# A nanobody against the helical face of a phosphotransferase

Our starting design is a nanobody that lies across a mostly helical surface of its target, phosphoenolpyruvate--glycerone phosphotransferase from Staphylococcaceae. Every structure and every effect on binding we discuss is a computed prediction, not a measurement.

Here is the target: MTNIVIISHSKEIAEGTKALLNQMAGDVNVIVQGGVDGKIGTSYDHIQELINELTDDALCFYDIGSAEMNLDLAIEMYEGDQRIEKVQAPIVEGSFTAAVQLSVGSSIEQTLGELNKTFG

And here is the starting nanobody: EVQLVESGGGLVQPGGSLTLSCAASGFTISGYFLAWYRQAPGKKRELVAGVWRDDRKFYMDSVKGRFTISRDNAKNSVYLQMNSLRAEDTAVYYCAAVNFGGTITDYWGQGTLVTVSS

Modelled complex:
Amino acid sequence: MTNIVIISHSKEIAEGTKALLNQMAGDVNVIVQGGVDGKIGTSYDHIQELINELTDDALCFYDIGSAEMNLDLAIEMYEGDQRIEKVQAPIVEGSFTAAVQLSVGSSIEQTLGELNKTFG
Amino acid sequence: EVQLVESGGGLVQPGGSLTLSCAASGFTISGYFLAWYRQAPGKKRELVAGVWRDDRKFYMDSVKGRFTISRDNAKNSVYLQMNSLRAEDTAVYYCAAVNFGGTITDYWGQGTLVTVSS
């Protein structure tokens, strides 16, 4: 199953988004990275570790500033075999849209299509 | 007071049909994502069908061609037409409404029981 990856400057935003997706979309794979040592910010090293450990394709959502920049760098440096897609959509509504599509069996291409219809 | 109230559940034989209704009060559904979920005994709750605010619909694979979700903004209601029912469709069915406006909101009904049995 395609992974949903949530990168946020805030641990609370990342974990809260994961909780919403699990409540509303069931058994979707949601992986989060937010905050640094309990403070606002993002860690390139943690994002890189997350991306490098993926065993399936991923749709990545982010909130602001360094979250996008560090995600961009981690994707640029990625040498694995998975399809890693950065999605230009609001972190909560975008990831929710992806999660409900994936939960009903949609492919990554079908899910990207729905995201484009809603946010494109 | 915000409410979602499901109705239409009951006992039905395999191959039968039921229409579930979900009436919303205290808010207007027109801007909401609407969905039916179900939870069978001992199972996790699962998304059955959804309809976006622009009326695009989607279904879990096991119900495609048998179930139809619809929204009626004028009646402030969402429906699930269930045809060709199977024993595996036995569950409590929940209506949910989600909005991502200025305040993220998720409303849930209390559920209606559907039992498919000989």
């Amino acid at each position: 199953m395609t992974n949903i990856v949530i990168i946020s400057h805030s641990k609370e935003i990342a974990e809260g988004t994961k909780a919403l997706l699990n409540q509303m979309a069931g058994d979707v794979n949601v992986i989060v990275q937010g905050g640094v040592d309990g403070k606002i910010g993002t860690s390139y090293d943690h994002i890189q570790e997350l991306i490098n450990e993926l065993t399936d394709d991923a749709l990545c959502f982010y909130d602001i500033g360094s979250a996008e920049m560090n995600l961009d760098l981690a994707i640029e440096m990625y040498e694995g075999d998975q399809r890693i897609e950065k999605v230009q959509a609001p972190i909560v509504e975008g990831s929710f849209t992806a999660a409900v599509q994936l939960s009903v069996g949609s492919s990554i291409e079908q899910t990207l299509g729905e995201l484009n219809k809603t946010f494109g | 007071e915000v409410q979602l109230v499901e109705s239409g559940g009951g006992l039905v034989q395999p191959g039968g049909s039921l229409t579930l209704s979900c009436a919303a009060s205290g808010f207007t559904i027109s801007g909401y994502f609407l969905a039916w979920y179900r939870q069978a005994p001992g199972k996790k709750r699962e998304l059955v069908a959804g309809v976006w605010r622009d009326d695009r619909k989607f279904y879990m694979d096991s119900v495609k061609g048998r179930f139809t979700i619809s929204r009626d903004n004028a009646k402030n209601s969402v429906y699930l037409q269930m045809n060709s029912l199977r024993a595996e469709d036995t569950a409590v069915y929940y209506c949910a409404a989600v909005n991502f406006g200025g305040t993220i909101t998720d409303y849930w009904g209390q559920g209606t029981l559907v039992t498919v049995s000989s």

We number each chain sequentially, without an antibody scheme. The binder's Phe33, Trp52, Val98 and Phe100 gather around target Phe96, while its Leu47 and Phe58 cover target Val100 and Val104. On one flank, framework residues Tyr37 and Trp108 meet target Met24. On the other, Arg56 of CDR2 reaches target Glu114, Lys117 and Thr118.

Each mutant is made from, and compared with, the best design so far, which we call the incumbent.

## The hydrophobic centre

We begin in CDR2 with Phe58→Ile, which is predicted to bind much more weakly. The phenylalanine rests on target Val100 and Val104, and with isoleucine the nanobody cannot be placed reliably. Hydrophobic character alone, it seems, does not make a suitable replacement.

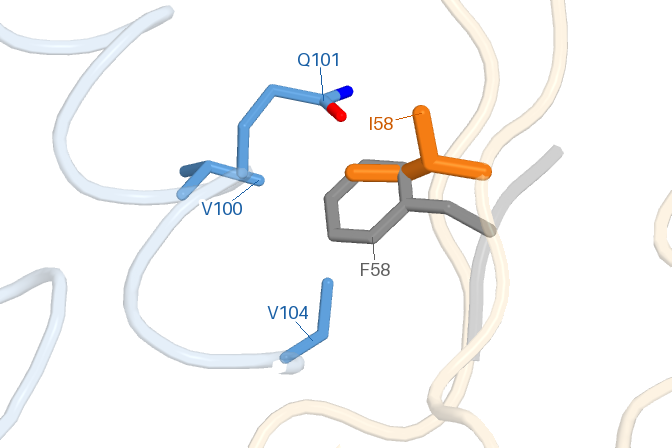
Phe58→Ile beside target Val100, Gln101 and Val104, with the old side chain gray, the new one orange and target residues blue. In every panel, a dashed line is a polar contact in that particular model; the description keeps to bonds found in a majority of the models.

Ala96→Met + Phe100→His, both in CDR3, is expected to hurt badly. Binder Ala96 has no stable contact, whereas Phe100 lies against target Val92, Glu93 and Phe96. A smaller, more polar ring may cover that patch poorly, but the mutant's pose is uncertain and methionine could also be responsible.

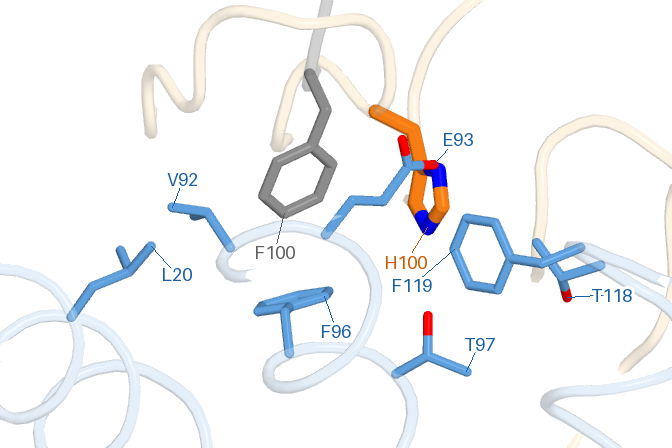
Phe100→His, overlaid on the earlier pose, near target Val92, Glu93 and Phe96.

Phe33→Met + Arg53→Thr, in CDR1 and CDR2, is predicted to bind far worse. We remove a ring that touches target Phe96 and an arginine with no steady partner in this incumbent. No dependable pose emerges, and we cannot separate the two effects.

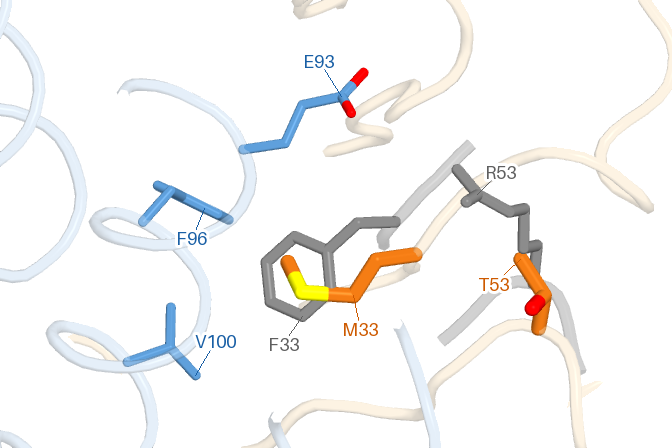
Phe33→Met + Arg53→Thr with target Glu93, Phe96 and Val100.

## The flanks near target Gln23 and Glu114

Now take Asp106→Glu, in CDR3. It is predicted to bind much more tightly and becomes the incumbent. Aspartate only grazes target Gln23 and Met24, while glutamate hydrogen-bonds to Gln23. The charge is unchanged, so the likely advantage is reach: an extra methylene lets the side chain engage this flank.

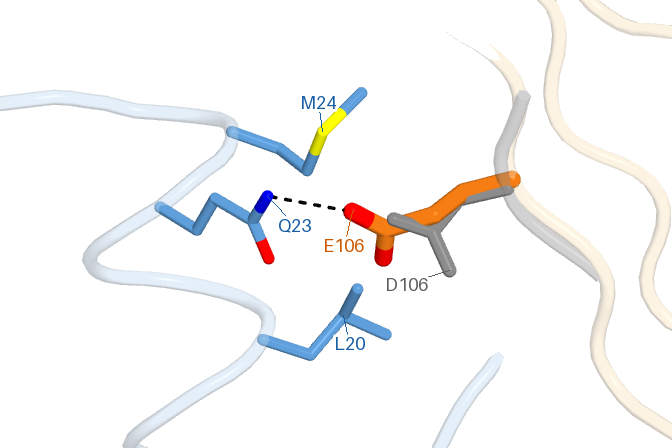
Asp106→Glu beside target Leu20, Gln23 and Met24.

Over in CDR2, Asp54→Thr + Arg56→Thr is expected to help, and both mutations are carried forward. Where Asp54 has no lasting contact, Thr54 hydrogen-bonds to target Glu114 and rests against Thr118. Thr56 gives up arginine's salt bridge to Glu114 and its bond to Thr118, but hydrogen-bonds to Glu114 and Lys117.

Binder Trp52 also gains packing against target Gln101 and Glu114, while binder Met60 leaves target Val104. Short hydroxyl side chains may let the loop settle closer, though neither mutation can claim the gain alone.

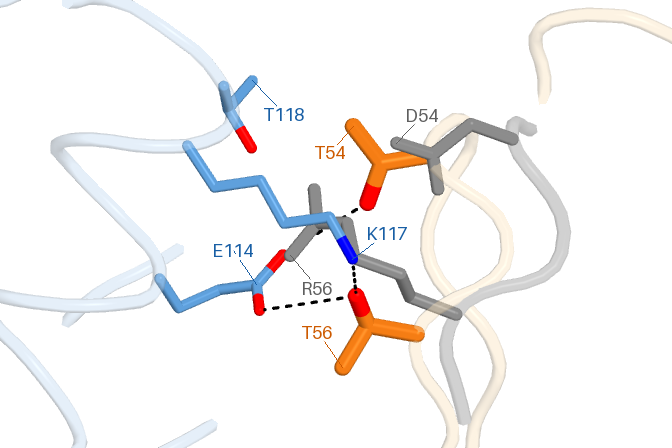
Asp54→Thr + Arg56→Thr facing target Glu114, Lys117 and Thr118.

## The helix bearing target Glu93 and Gln101

With Arg53→Asn + Phe100→Glu, predicted binding is much weaker. In the incumbent, Arg53 now forms a salt bridge with target Glu93, which Phe100 also touches. The mutant has no trustworthy pose, but removing a positive charge and adding a negative one beside that glutamate is plausibly unfavorable.

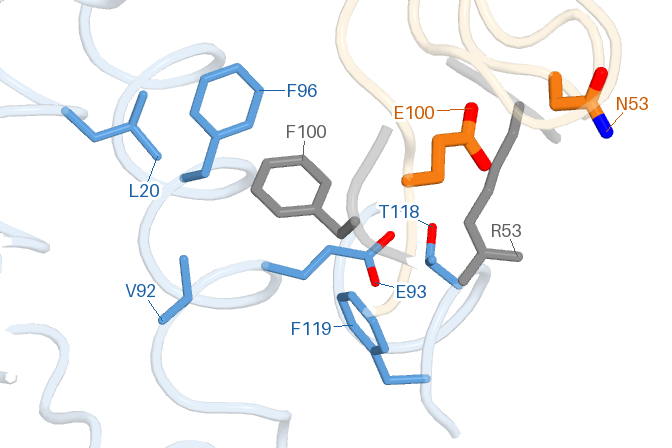
Arg53→Asn + Phe100→Glu, overlaid on the earlier pose, near target Val92, Glu93 and Phe96.

The CDR2 pair Trp52→Tyr + Thr56→Ser is predicted to bind better and takes over as incumbent. Tyrosine keeps tryptophan's hydrogen bond to target Gln101 and its packing against Thr97, Val100 and Glu114, but no longer reaches Phe96. Serine keeps the bond to target Glu114 and drops the one to Lys117. Binder Met60 returns to target Val104, and binder Phe58 leaves Gln101. These changes, mostly losses, do not readily explain the gain.

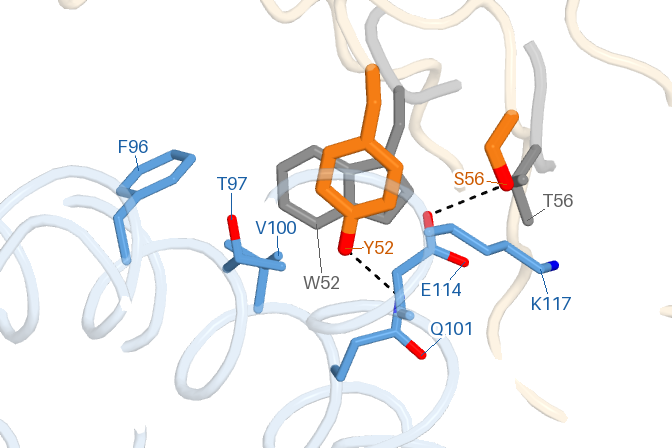
Trp52→Tyr + Thr56→Ser among target Phe96, Thr97, Val100, Gln101, Glu114 and Lys117.

Next comes Arg53→His + Phe100→Arg, expected to hurt greatly. Both the arginine that pairs with target Glu93 and the ring over Val92 and Phe96 are replaced. A positive charge at binder position 100 apparently does not compensate, although the pose is too uncertain to tell us why.

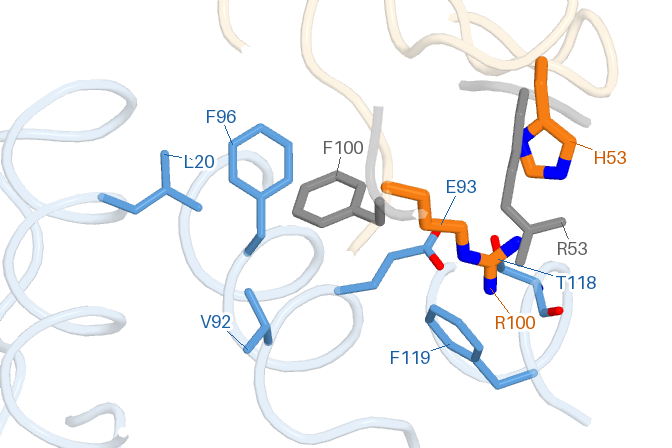
Arg53→His + Phe100→Arg, overlaid on the earlier pose, near target Val92, Glu93 and Phe96.

What about Tyr52→Trp alone? Predicted binding is about the same, so tyrosine stays. Tryptophan recovers packing against target Phe96 and Gln101, and binder Phe58 regains Gln101, while binder Met60 loses Val104. Either ring seems to serve, which hints that Ser56 contributes to the earlier gain.

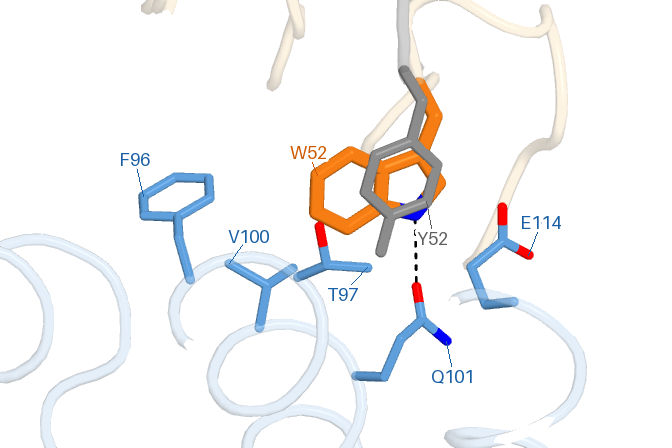
Tyr52→Trp with target Phe96, Thr97, Val100, Gln101 and Glu114.

Tyr52→Phe + Phe58→Tyr moves a hydroxyl between two CDR2 rings, and the mutant is predicted to bind far worse. Phe52 still packs but cannot hydrogen-bond to target Gln101. Tyr58 bonds to target Gln101 and Glu114 and leaves Val100, while binder Thr54 gains contacts with Glu114 and Lys117. The contacts do not account for so large a loss, and they remind us that new hydrogen bonds guarantee nothing.

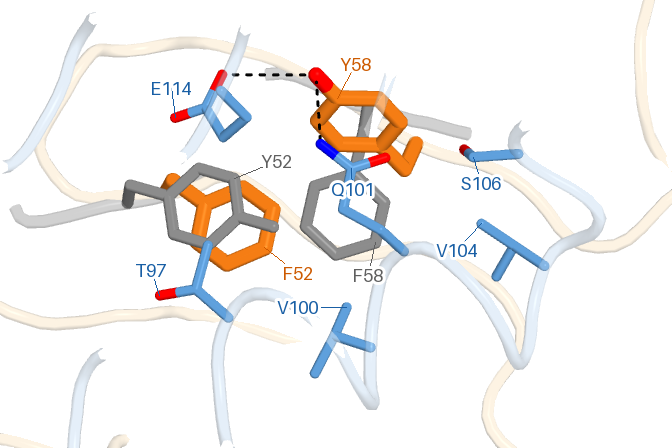
Tyr52→Phe + Phe58→Tyr near target Thr97, Val100, Gln101, Val104 and Glu114.

## Around target Met24 and Phe96

For Tyr52→Trp + Glu106→Asp, the prediction is much weaker binding, with no reliable pose. Tryptophan alone is neutral in this same incumbent, so suspicion falls on aspartate. Here Glu106 leans on target Met24 rather than bonding to Gln23, suggesting that its length matters more than any particular hydrogen bond.

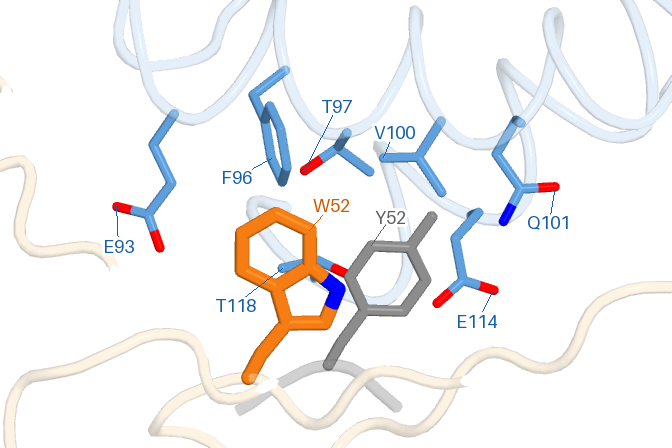
Tyr52→Trp amid target Phe96, Thr97, Val100, Gln101 and Glu114.

Phe33→Asn + Val98→Tyr, in CDR1 and CDR3, is expected to hurt severely. Asn33 still touches target Phe96 but loses the contact Phe33 now makes with Val100. Tyr98 keeps Phe96 and reaches target Met24, as does binder Phe100. The cost could come from a polar amide in a greasy patch, from crowding by tyrosine, or from both.

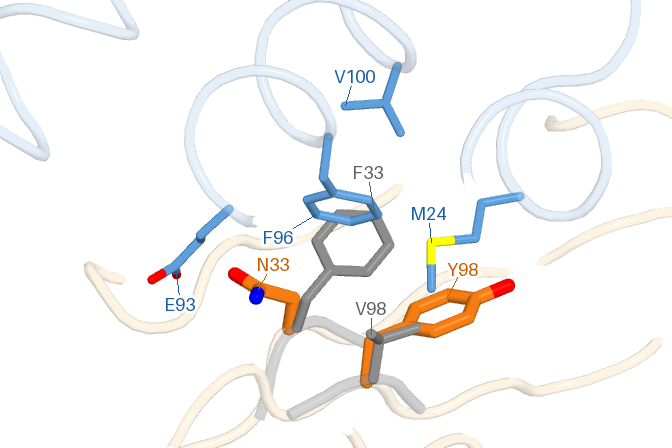
Phe33→Asn + Val98→Tyr with target Met24, Glu93, Phe96 and Val100.

## The edge by target Val104 and Lys117

Back in CDR2, Phe58→Thr leaves predicted binding essentially unchanged, and the incumbent stands. Threonine exchanges packing against target Val100 and Val104 for a hydrogen bond to Gln101. That bond, which isoleucine cannot make, may offset the missing ring, although we saw isoleucine in a different background.

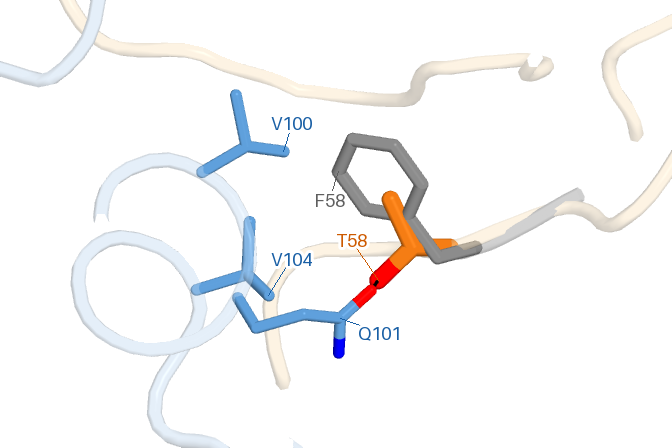
Phe58→Thr beside target Val100, Gln101 and Val104.

Ser56→Asp + Tyr59→Phe is predicted to bind about as well as the incumbent and is not kept. In place of serine's hydrogen bond to target Glu114, aspartate forms a salt bridge with target Lys117 but sits near Glu114's like charge. Attraction and repulsion may cancel. Either ring at binder position 59 merely brushes target Val104.

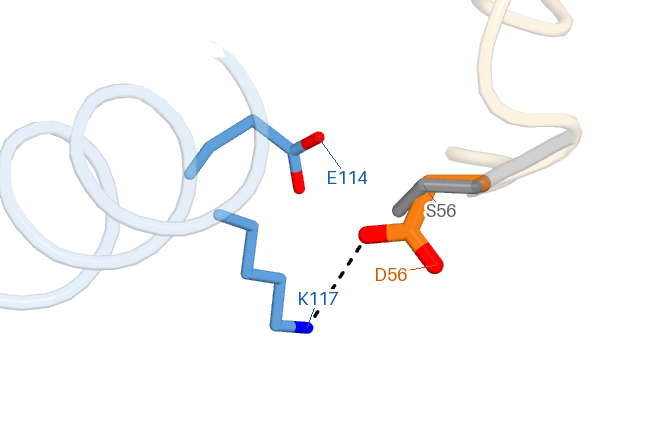
Ser56→Asp with target Glu114 and Lys117.

## The patch around target Val92 and Glu93

Consider Phe33→Tyr + Phe100→Leu, which is predicted to bind much more weakly. Tyr33 preserves the contacts with target Phe96 and Val100. Leu100 keeps target Glu93 and Phe96 but loses Val92, and binder Ile104 loses Val92 too. Uncovering that valine is a plausible cause, though we cannot clear the tyrosine.

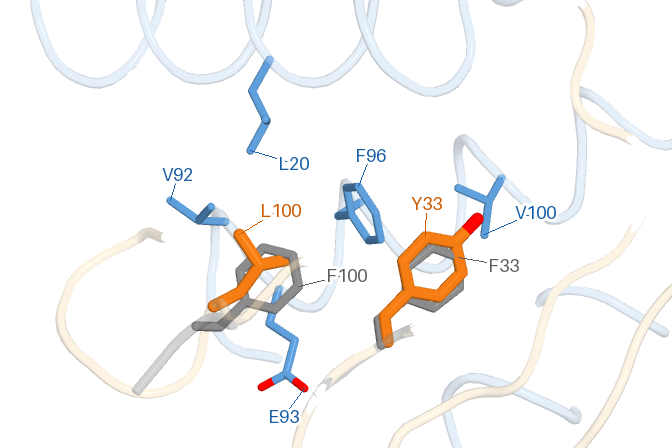
Phe33→Tyr + Phe100→Leu near target Val92, Glu93, Phe96 and Val100.

Within CDR3, Val98→Phe + Phe100→Tyr is expected to hurt a great deal. Both original residues press against target Phe96, and both replacements are larger. Crowding is a reasonable guess, but we have no credible pose in which to check it.

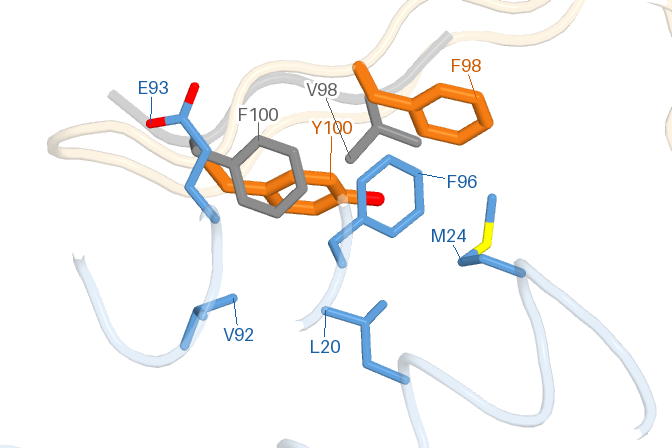
Val98→Phe + Phe100→Tyr with target Met24, Val92, Glu93 and Phe96.

The single mutation Arg53→Gln is predicted to bind worse. The salt bridge to target Glu93 dwindles to a glancing touch, and binder Thr54 slips off target Thr118. With position 53 isolated, we can infer that its positive charge is useful and that a neutral amide is an incomplete substitute.

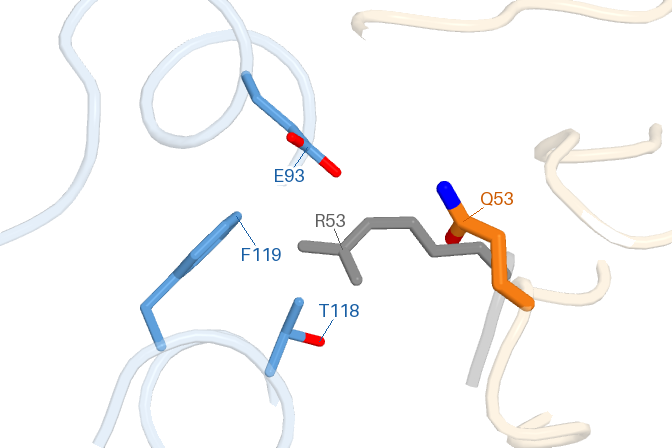
Arg53→Gln near target Glu93, Thr118 and Phe119.

Arg53→Pro + Ser56→Arg is predicted to bind far worse, and its placement is unresolved. It replaces the binder's salt-bridge partner for target Glu93 and its hydroxyl facing Glu114. Proline may also distort CDR2, or the long arginine may fit poorly; we cannot apportion the loss.

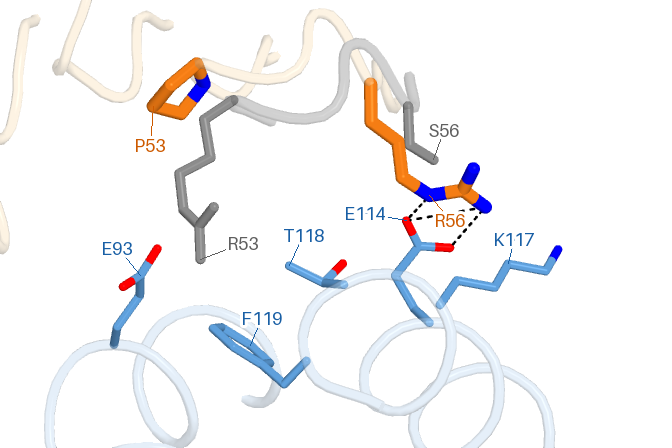
Arg53→Pro + Ser56→Arg with target Glu93, Glu114, Lys117 and Thr118.

## The whole interface

The best design overall carries Trp52→Tyr + Asp54→Thr + Arg56→Ser + Asp106→Glu. It is predicted to bind much more tightly than the start, with a confidently modelled interface.

Its sequence is: EVQLVESGGGLVQPGGSLTLSCAASGFTISGYFLAWYRQAPGKKRELVAGVYRTDSKFYMDSVKGRFTISRDNAKNSVYLQMNSLRAEDTAVYYCAAVNFGGTITEYWGQGTLVTVSS

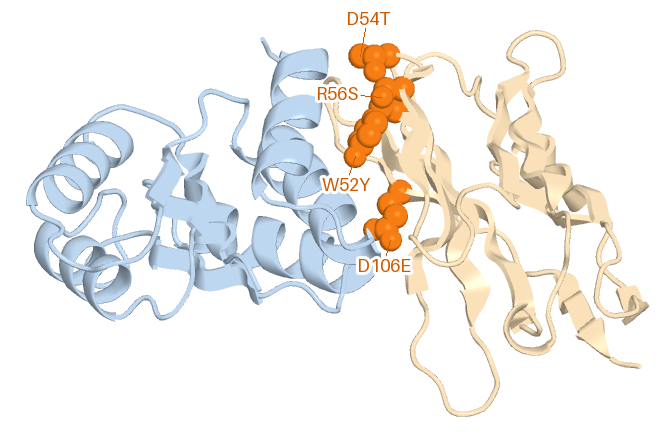
The final complex, with the target pale blue, the binder pale orange and side chains that differ from the start as orange spheres.

So what does this target want? The predictions favor a hydrophobic centre, with binder Phe33, Val98, Phe100 and Ile104 covering target Val92, Phe96 and Val100. Every mutant altering Phe33, Val98 or Phe100 is predicted to bind far worse, though each carries a second mutation. Around them, the unvaried framework residues Tyr37 and Trp108 hold target Met24, while Leu47 and Met60 cover target Val104.

At the rim, the predictions favor glutamate's reach at binder position 106, arginine at 53 opposite target Glu93, and small hydroxyl side chains at 54 and 56. Position 52 accepts tyrosine or tryptophan, rings that both pack and hydrogen-bond to target Gln101, and position 58 accepts phenylalanine or threonine. They argue against shortening Glu106, neutralizing Arg53, putting isoleucine at 58, or changing the size and polarity of the cluster around target Phe96.